User: The target is a phage tail protein from Pseudomonas, and the binder is a 72-residue minibinder.
Target sequence: MLDTNIHENLSTLTASQLAKLLVMRKGLEFGYTYSFTDDDGQDIDIDLAFLAAAPGDLLETMFDENEHDDAINEVRYEADAVSGIPEWCHYSWGRNYEVDVKAFILPDGRALAFCEMSGGGKHGEPDAYPWVEEAKFIRVSGKTERVIIEYQFEEIPEAPEAQP
Starting binder sequence: MSEKEEIQERIRRLRLAIIRRIIKAVLEGKPLSKAGRRFIRYVAEHPGETMFDPEFRALYERLQRLLRRRRR

Predicted starting complex, target first:
Amino acid sequence: MLDTNIHENLSTLTASQLAKLLVMRKGLEFGYTYSFTDDDGQDIDIDLAFLAAAPGDLLETMFDENEHDDAINEVRYEADAVSGIPEWCHYSWGRNYEVDVKAFILPDGRALAFCEMSGGGKHGEPDAYPWVEEAKFIRVSGKTERVIIEYQFEEIPEAPEAQP
Amino acid sequence: MSEKEEIQERIRRLRLAIIRRIIKAVLEGKPLSKAGRRFIRYVAEHPGETMFDPEFRALYERLQRLLRRRRR
Repeated sequence: MLDTNIHENLSTLTASQLAKLLVMRKGLEFGYTYSFTDDDGQDIDIDLAFLAAAPGDLLETMFDENEHDDAINEVRYEADAVSGIPEWCHYSWGRNYEVDVKAFILPDGRALAFCEMSGGGKHGEPDAYPWVEEAKFIRVSGKTERVIIEYQFEEIPEAPEAQP
Repeated sequence: MSEKEEIQERIRRLRLAIIRRIIKAVLEGKPLSKAGRRFIRYVAEHPGETMFDPEFRALYERLQRLLRRRRR
């Protein structure tokens, strides 16, 4: 679930604006610099506090002004799996790809959802997939919990005949 | 200045920087970018949030005059 403090006016953001906010937050976590350079060559720098307060139109401008590199994919990888494929997520890349829906759960009962394509083998994933622009709000209607068992391991010592 | 006030000042400075860049592009005869058109639309739709700053209002009014001249 996303932090309740992610934005001071979360309800004012479109799905795409929230997706852009998440990418820029991830970029800051990676140590990227986000800025806007004014006409005098001076930078107006962005930090988490600015992102939490910024109106959606400024989030879009800052997103367009800066490079995001790995942050876009890292945000996409961190989303939760969602059961089923809604009607709006109907990409078809042939039988080599799977299409899933992933989402970030919001504290207000909504989720920020997007389509995810995976598989492809030698074909790879589509490079310029515009998930940030196509993100949508959905509502959480339930959940299923699963137990994960994690084993701890250690090496079994080798036979003594090979000792240094 | 408090941290909250400093953030609001950065928002104000950013809006001023953006509108100045748009004005410069218009004076150079360049087409408005997608981001520039979105910015102008937002400002027009949210005057209470954007137009209280006299400096910004003056630049916005200048931009509107420039855009009217380009339209005939």
Every structure and ranking discussed here is the output of a structure prediction model, and none has been tested in the laboratory. Trial 1 makes one change to the starting design, L14→V in helix 1. How does it rank?

Reply: It ranks higher than the start, so V14 is carried forward and this design becomes the incumbent. The binder's L14 touches the target's F36, I44, F50, L58 and M62. V14 keeps all of these except M62. Valine is still greasy but smaller, and perhaps fits this patch better.

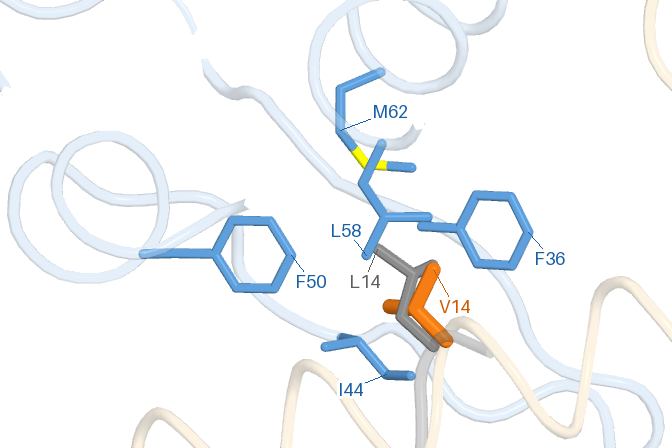
Close-up of L14→V, with the old side chain in gray, the new one in orange and the target's F36, I44, F50, L58 and M62 in blue. Here and below, any dashes link polar atoms that lie close in one sampled model; the description keeps to bonds found in a majority of the models.

User: Trial 2 makes two changes in helix 1, I7→Y and R15→Y. What happens?

Reply: Predicted binding is sharply reduced, and the incumbent stays. Before the changes, I7 sits against the target's A49 and R15 against its L58. Afterwards the model can't place the binder with confidence, so there are no new contacts to read. Both residues become bulky and aromatic at once, and the trial can't say which one matters.

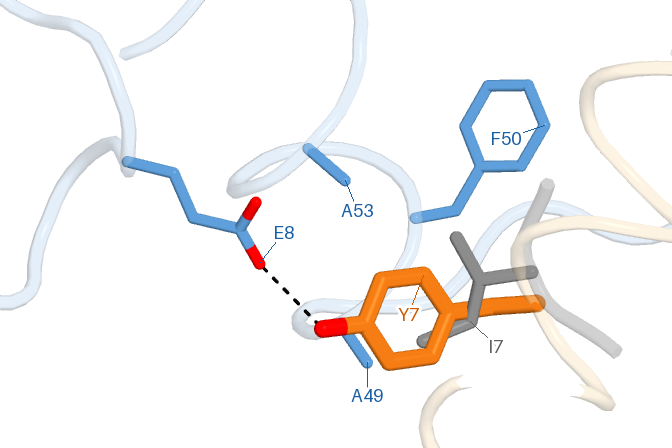
Close-up of I7→Y beside the target's E8, A49, F50 and A53.

User: Trial 3 pairs R10→T with R15→K, again in helix 1. Where does that land?

Reply: Far below the incumbent, which is kept. R10 forms a salt bridge with the target's D47, hydrogen-bonds to the backbone of D45, and touches I44 and F50. T10 keeps only F50, while K15 still reaches L58 as R15 does. Threonine has no charge to offer D47, which may contribute, but the changes aren't separated.

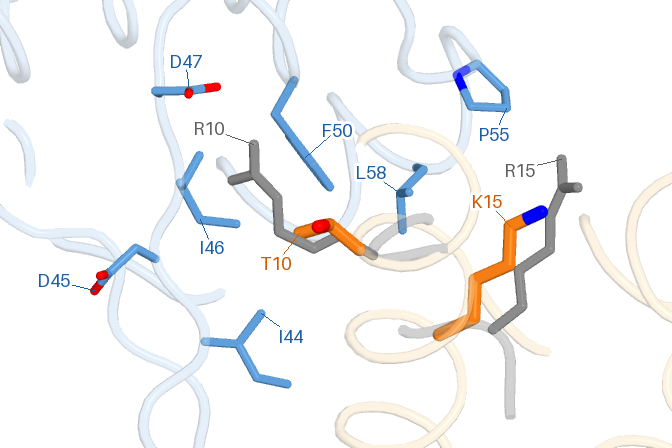
Close-up of R10→T and R15→K, with the target's I44, D45, I46, D47, F50, P55 and L58.

User: Trial 4 changes R21→L alone, further along helix 1. Is it tolerated?

Reply: No, it is predicted to be strongly damaging, and the incumbent stands. R21 lies against the target's F36, hydrogen-bonds to the backbone of T37 and pairs with E65. L21 makes no steady contact, and the whole predicted pose shifts. A likely reason is that leucine can't replace the charge facing E65.

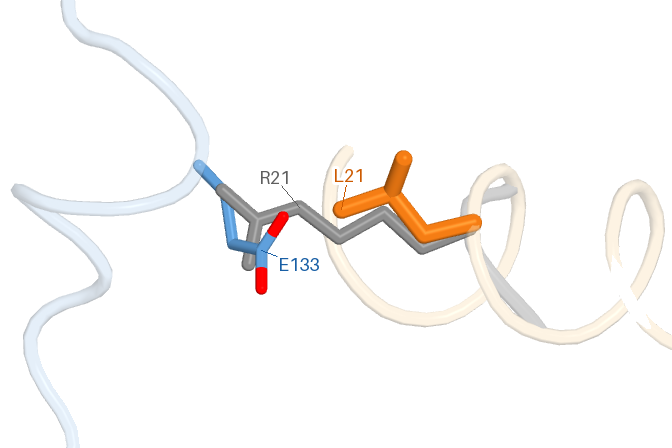
Close-up of R21→L, with the old binder laid onto the new pose and the target's E133 drawn.

User: Trial 5 changes E3→I in helix 1 and R38→N in helix 2. What does the model make of it?

Reply: The pair underperforms the incumbent in silico, so neither change is kept. Residue 3 has no steady target contact before or after. R38 forms salt bridges with the target's E60 and D64 and a hydrogen bond to T61, whereas N38 keeps only a hydrogen bond to E60. Losing a positive charge beside two acids is a plausible cause, though E3→I isn't ruled out.

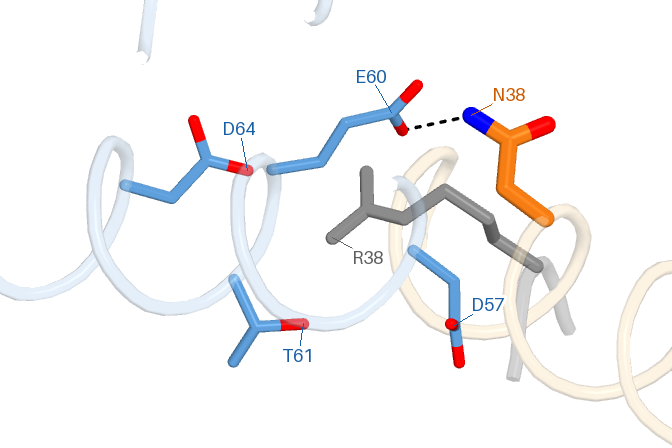
Close-up of R38→N, with the target's D57, E60, T61 and D64.

User: In trial 6, I11→M is made together with R21→L, both in helix 1. What is the result?

Reply: The design ranks far lower, and the incumbent remains. I11 normally sits against the target's F50 and A53, and R21 holds F36, T37 and E65, but the model finds no dependable placement for the variant. R21→L alone already causes a large drop, so this trial says little about methionine at position 11.

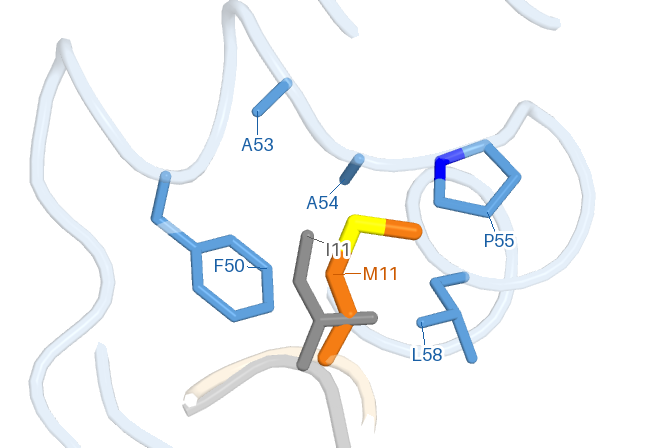
Close-up of I11→M, laid onto the earlier design's pose, with the target's F50, A53, A54, P55 and L58.

User: Trial 7 replaces two helix 1 arginines, R10→Y and R21→A. How does it fare?

Reply: It is predicted to impair binding badly, and the incumbent is unchanged. The two arginines pair with the target's D47 and E65, and each also hydrogen-bonds to the target's backbone. With both gone, the predicted placement is unreliable. Removing two positive charges from an acidic surface probably hurts, but the share owed to each is unknown.

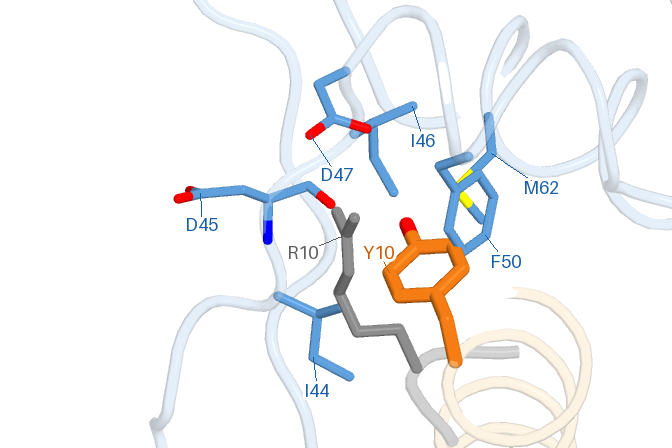
Close-up of R10→Y, laid onto the earlier design's pose, with the target's I44, D45, I46, D47, F50 and M62.

User: Trial 8 is a single change, R13→T in helix 1. Better or worse?

Reply: Worse: predicted binding is reduced, though not as severely as in trial 7, and R13 stays. R13 forms a salt bridge with the target's D38 and touches I44. T13 keeps I44 but loses D38, which fits threonine's lack of charge.

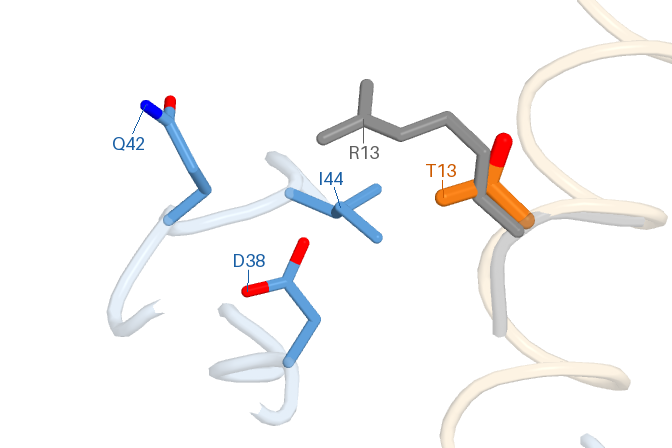
Close-up of R13→T, with the target's D38, Q42 and I44.

User: Trial 9 combines R15→Y and I18→V in helix 1 with E49→Q in a loop. What comes of the three?

Reply: Together they rank lower than the incumbent, so none is adopted. Y15 gains contacts, touching the target's P55 and L58 and hydrogen-bonding to D57. V18 keeps F36 but loses T61, and residue 49 gives up a marginal touch on P55. The extra contacts at Y15 don't bring a better rank, and the trial can't show which change costs most.

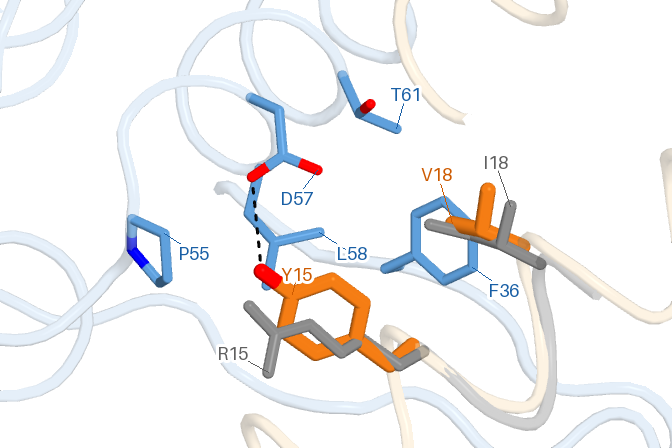
Close-up of R15→Y and I18→V, with the target's F36, P55, D57, L58 and T61.

User: Trial 10 changes I11→K and nothing else. What is predicted?

Reply: A large loss, so I11 is retained. I11 sits against the target's F50 and A53, and with K11 the model no longer settles on a trustworthy pose. The likely reason is that a charged side chain is a poor match for this greasy spot.

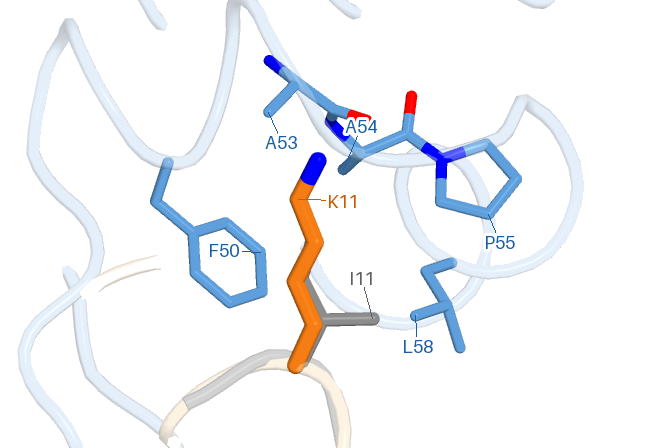
Close-up of I11→K, laid onto the earlier design's pose, with the target's F50, A53, A54, P55 and L58.

User: Trial 11 swaps one greasy residue for another at the start of helix 1, I7→L. Does that matter?

Reply: Surprisingly, it does: the variant ranks far below the incumbent, which stays. I7 touches only the target's A49, while L7 touches A49, F50 and A53. The contacts therefore don't explain the drop, and it is a reminder that more contacts need not mean a better prediction.

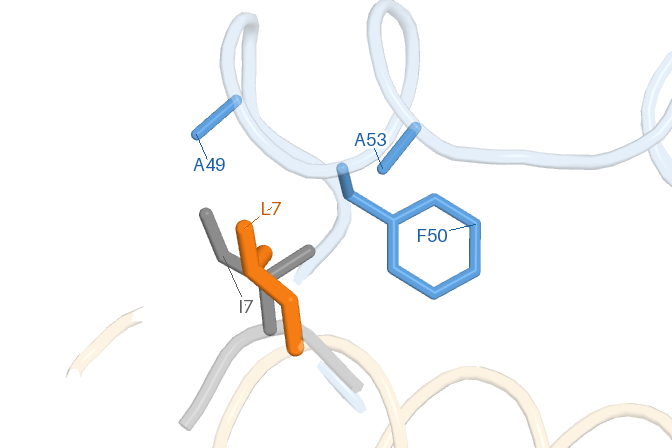
Close-up of I7→L, with the target's A49, F50 and A53.

User: Trial 12 changes V14→E in helix 1 and R38→A in helix 2. How does it compare?

Reply: It is predicted to be severely damaging, and the incumbent holds. V14 rests among the target's F36, I44, F50 and L58, and R38 engages E60, T61 and D64. The variant gets no reliable placement. An acid among greasy residues is an expected mismatch, but R38 is lost too, so the blame is shared.

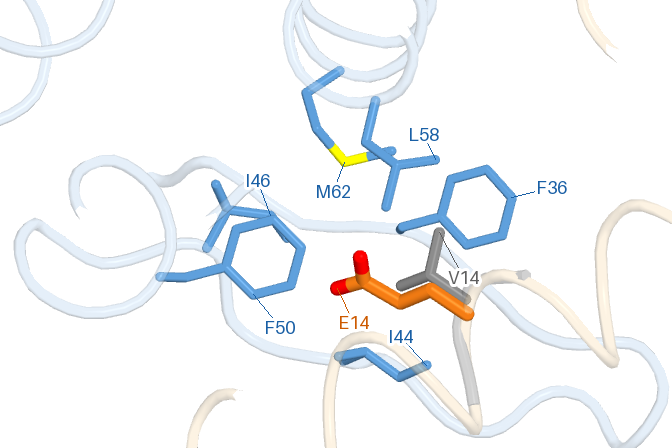
Close-up of V14→E, laid onto the earlier design's pose, with the target's F36, I44, I46, F50, L58 and M62.

User: Trial 13 also changes position 14, V14→S, alongside Y42→K in helix 2. And this one?

Reply: Predicted binding again falls a long way, and neither change is kept. S14 touches only the target's L58, losing F36, I44 and F50. K42 still lies against D57, as Y42 does. Serine is small and polar, which may explain the lost greasy contacts, but the effect of K42 isn't isolated.

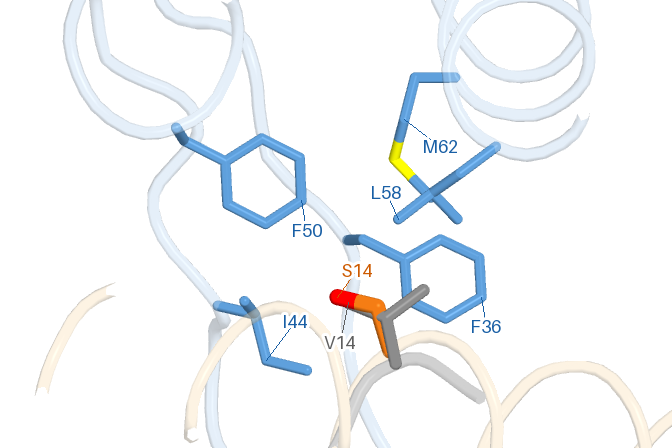
Close-up of V14→S, with the target's F36, I44, F50, L58 and M62.

User: Trial 14 changes I7→V in helix 1 and A35→D in helix 2. What does the model say?

Reply: Predicted binding is improved, so V7 and D35 both join the incumbent. V7 keeps the contact with the target's A49. D35 newly touches D64 but lies near both D64 and E65, like charges that would normally repel. The contacts don't explain the gain, and the two changes can't be credited separately.

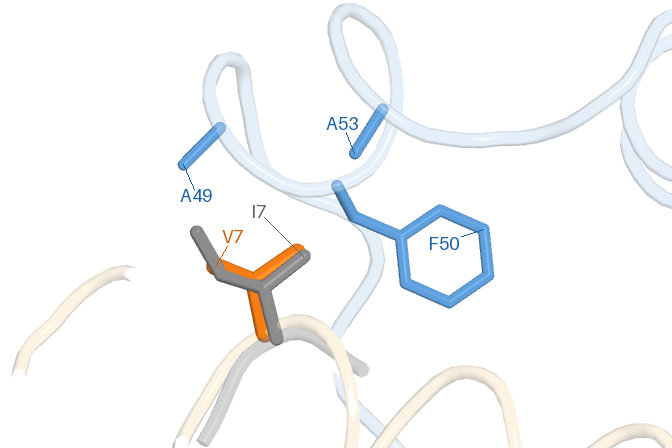
Close-up of I7→V, with the target's A49, F50 and A53.

User: From that new incumbent, trial 15 changes K24→R in helix 1, Y42→V in helix 2 and T50→V in a loop. Where does it rank?

Reply: Higher, and all three changes are carried forward. R24 gains a salt bridge with the target's D39, where K24 had no steady contact. V42 still touches D57, and residue 50 has no steady contact either way. The new salt bridge is a reasonable candidate for the gain, but the trio isn't separated.

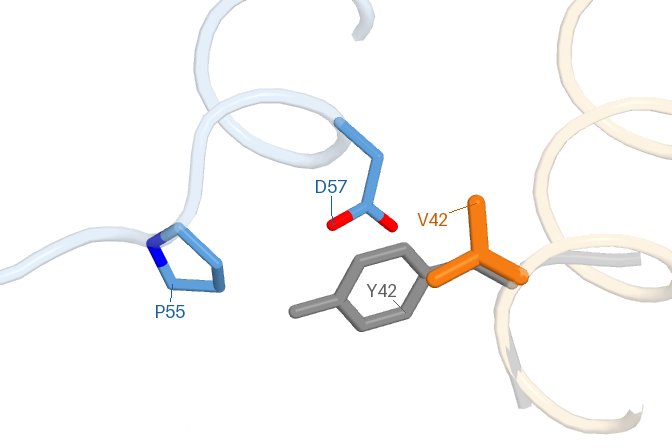
Close-up of Y42→V, with the target's P55 and D57.

User: Trial 16 returns to position 14 with V14→I. Is the larger side chain advantageous?

Reply: Not by this prediction: it ranks lower, and V14 stays. I14 keeps the target's F36, I44 and F50 and adds M62, so contact loss at this position isn't the cause. As L14 also ranked below V14, the site may simply favor valine's smaller size.

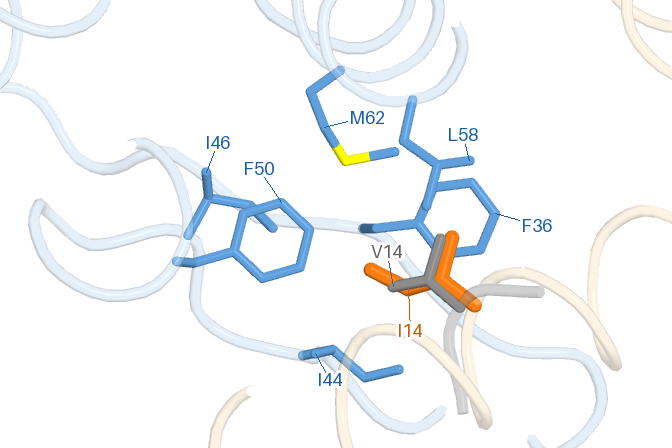
Close-up of V14→I, with the target's F36, I44, I46, F50, L58 and M62.

User: Trial 17 makes three changes in helix 1: E3→K, I18→V and R24→D. What is the outcome?

Reply: The variant underperforms by a wide margin in silico, and the incumbent is kept. K3 makes no steady contact, and V18 still touches the target's F36. D24 loses the salt bridge with D39. Putting an acid near an acid probably hurts, though the other two changes may contribute.

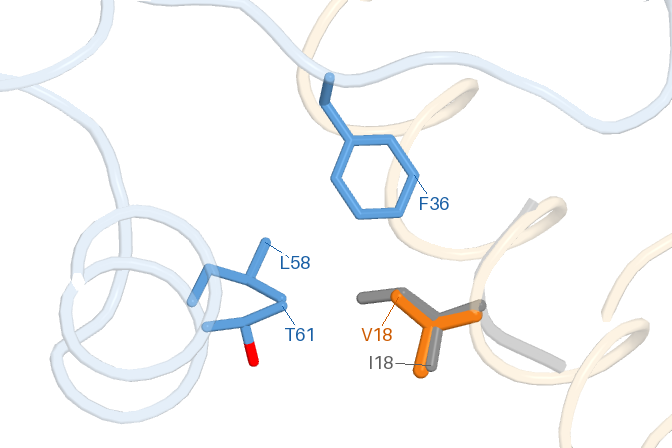
Close-up of I18→V, with the target's F36, L58 and T61.

User: Trial 18 tests R10→F by itself. Can an aromatic ring stand in for the arginine?

Reply: The model suggests not: predicted binding drops heavily, and R10 remains. R10 touches I44 and F50 on the target while also reaching D47 and the backbone of D45. The F10 variant has no dependable pose. Phenylalanine could suit the greasy neighbors, but it can't form the salt bridge with D47.

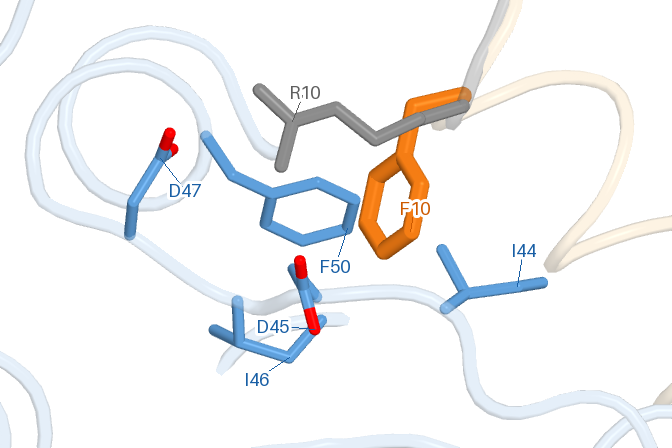
Close-up of R10→F, laid onto the earlier design's pose, with the target's I44, D45, I46, D47 and F50.

User: Trial 19 changes F39→L and V42→I, both in helix 2. How does that turn out?

Reply: Much worse than the incumbent, so F39 and V42 stay. F39 only grazes the target's D57, and V42 rests against it. L39 and I42 make no steady contact, and nearby R38 loses its touch on E60. The side chains remain greasy, so simple chemistry doesn't explain the size of the drop.

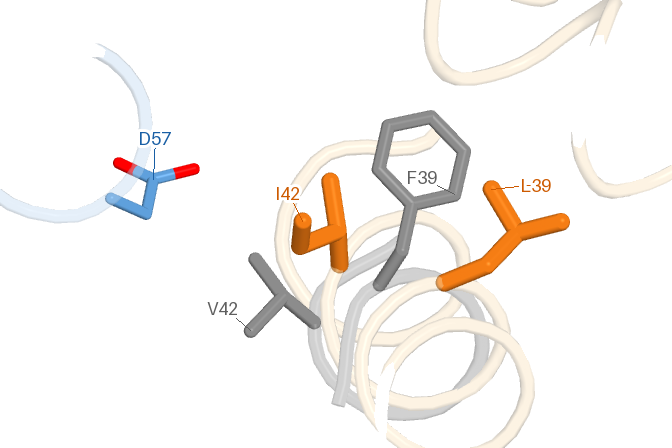
Close-up of F39→L and V42→I, with the old binder laid onto the new pose and the target's D57 drawn.

User: Which design stands at the end, and what does this target seem to want?

Reply: The best design is the incumbent from trial 15, carrying L14→V, I7→V, A35→D, K24→R, Y42→V and T50→V. It is predicted to rank far above the start.
Final binder sequence: MSEKEEVQERIRRVRLAIIRRIIRAVLEGKPLSKDGRRFIRVVAEHPGEVMFDPEFRALYERLQRLLRRRRR

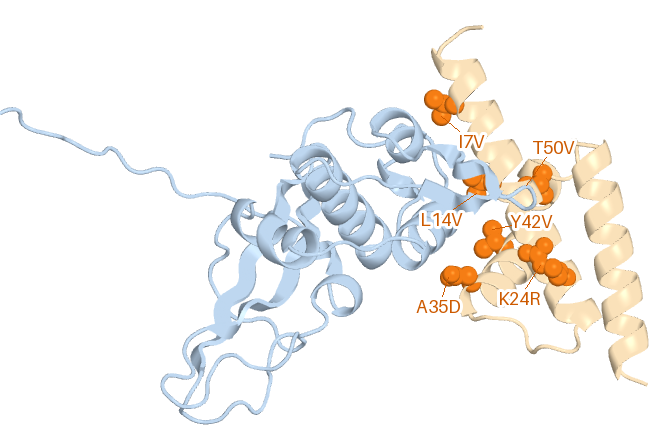
The whole final complex, with the target in pale blue, the binder in pale orange and the side chains that differ from the start as orange spheres.

The predictions favor a helix 1 with a greasy face and a positively charged rim. For the target's F36, I44 and F50, valine at 14 ranks above both leucine and isoleucine; serine and glutamate fare badly, though only alongside other changes. Position 11 wants isoleucine against F50 and A53, and lysine there is heavily penalized. At 7, leucine alone is damaging, while valine is favored only in company with D35.

Arginines suit the acidic surroundings. Single changes support R10 facing D47, R13 facing D38 and R21 facing E65. R24 facing D39 and R38 facing E60 look useful too, but their evidence comes from combined changes. In helix 2, valine at 42 belongs to the best design, though its own effect is unproven.

What to avoid, on these predictions, is stripping charge from R10, R13 or R21, placing a charge at 11, or enlarging the side chain at 14. Nor should added contacts be trusted on their own: L7 and I14 both gain some and still rank lower.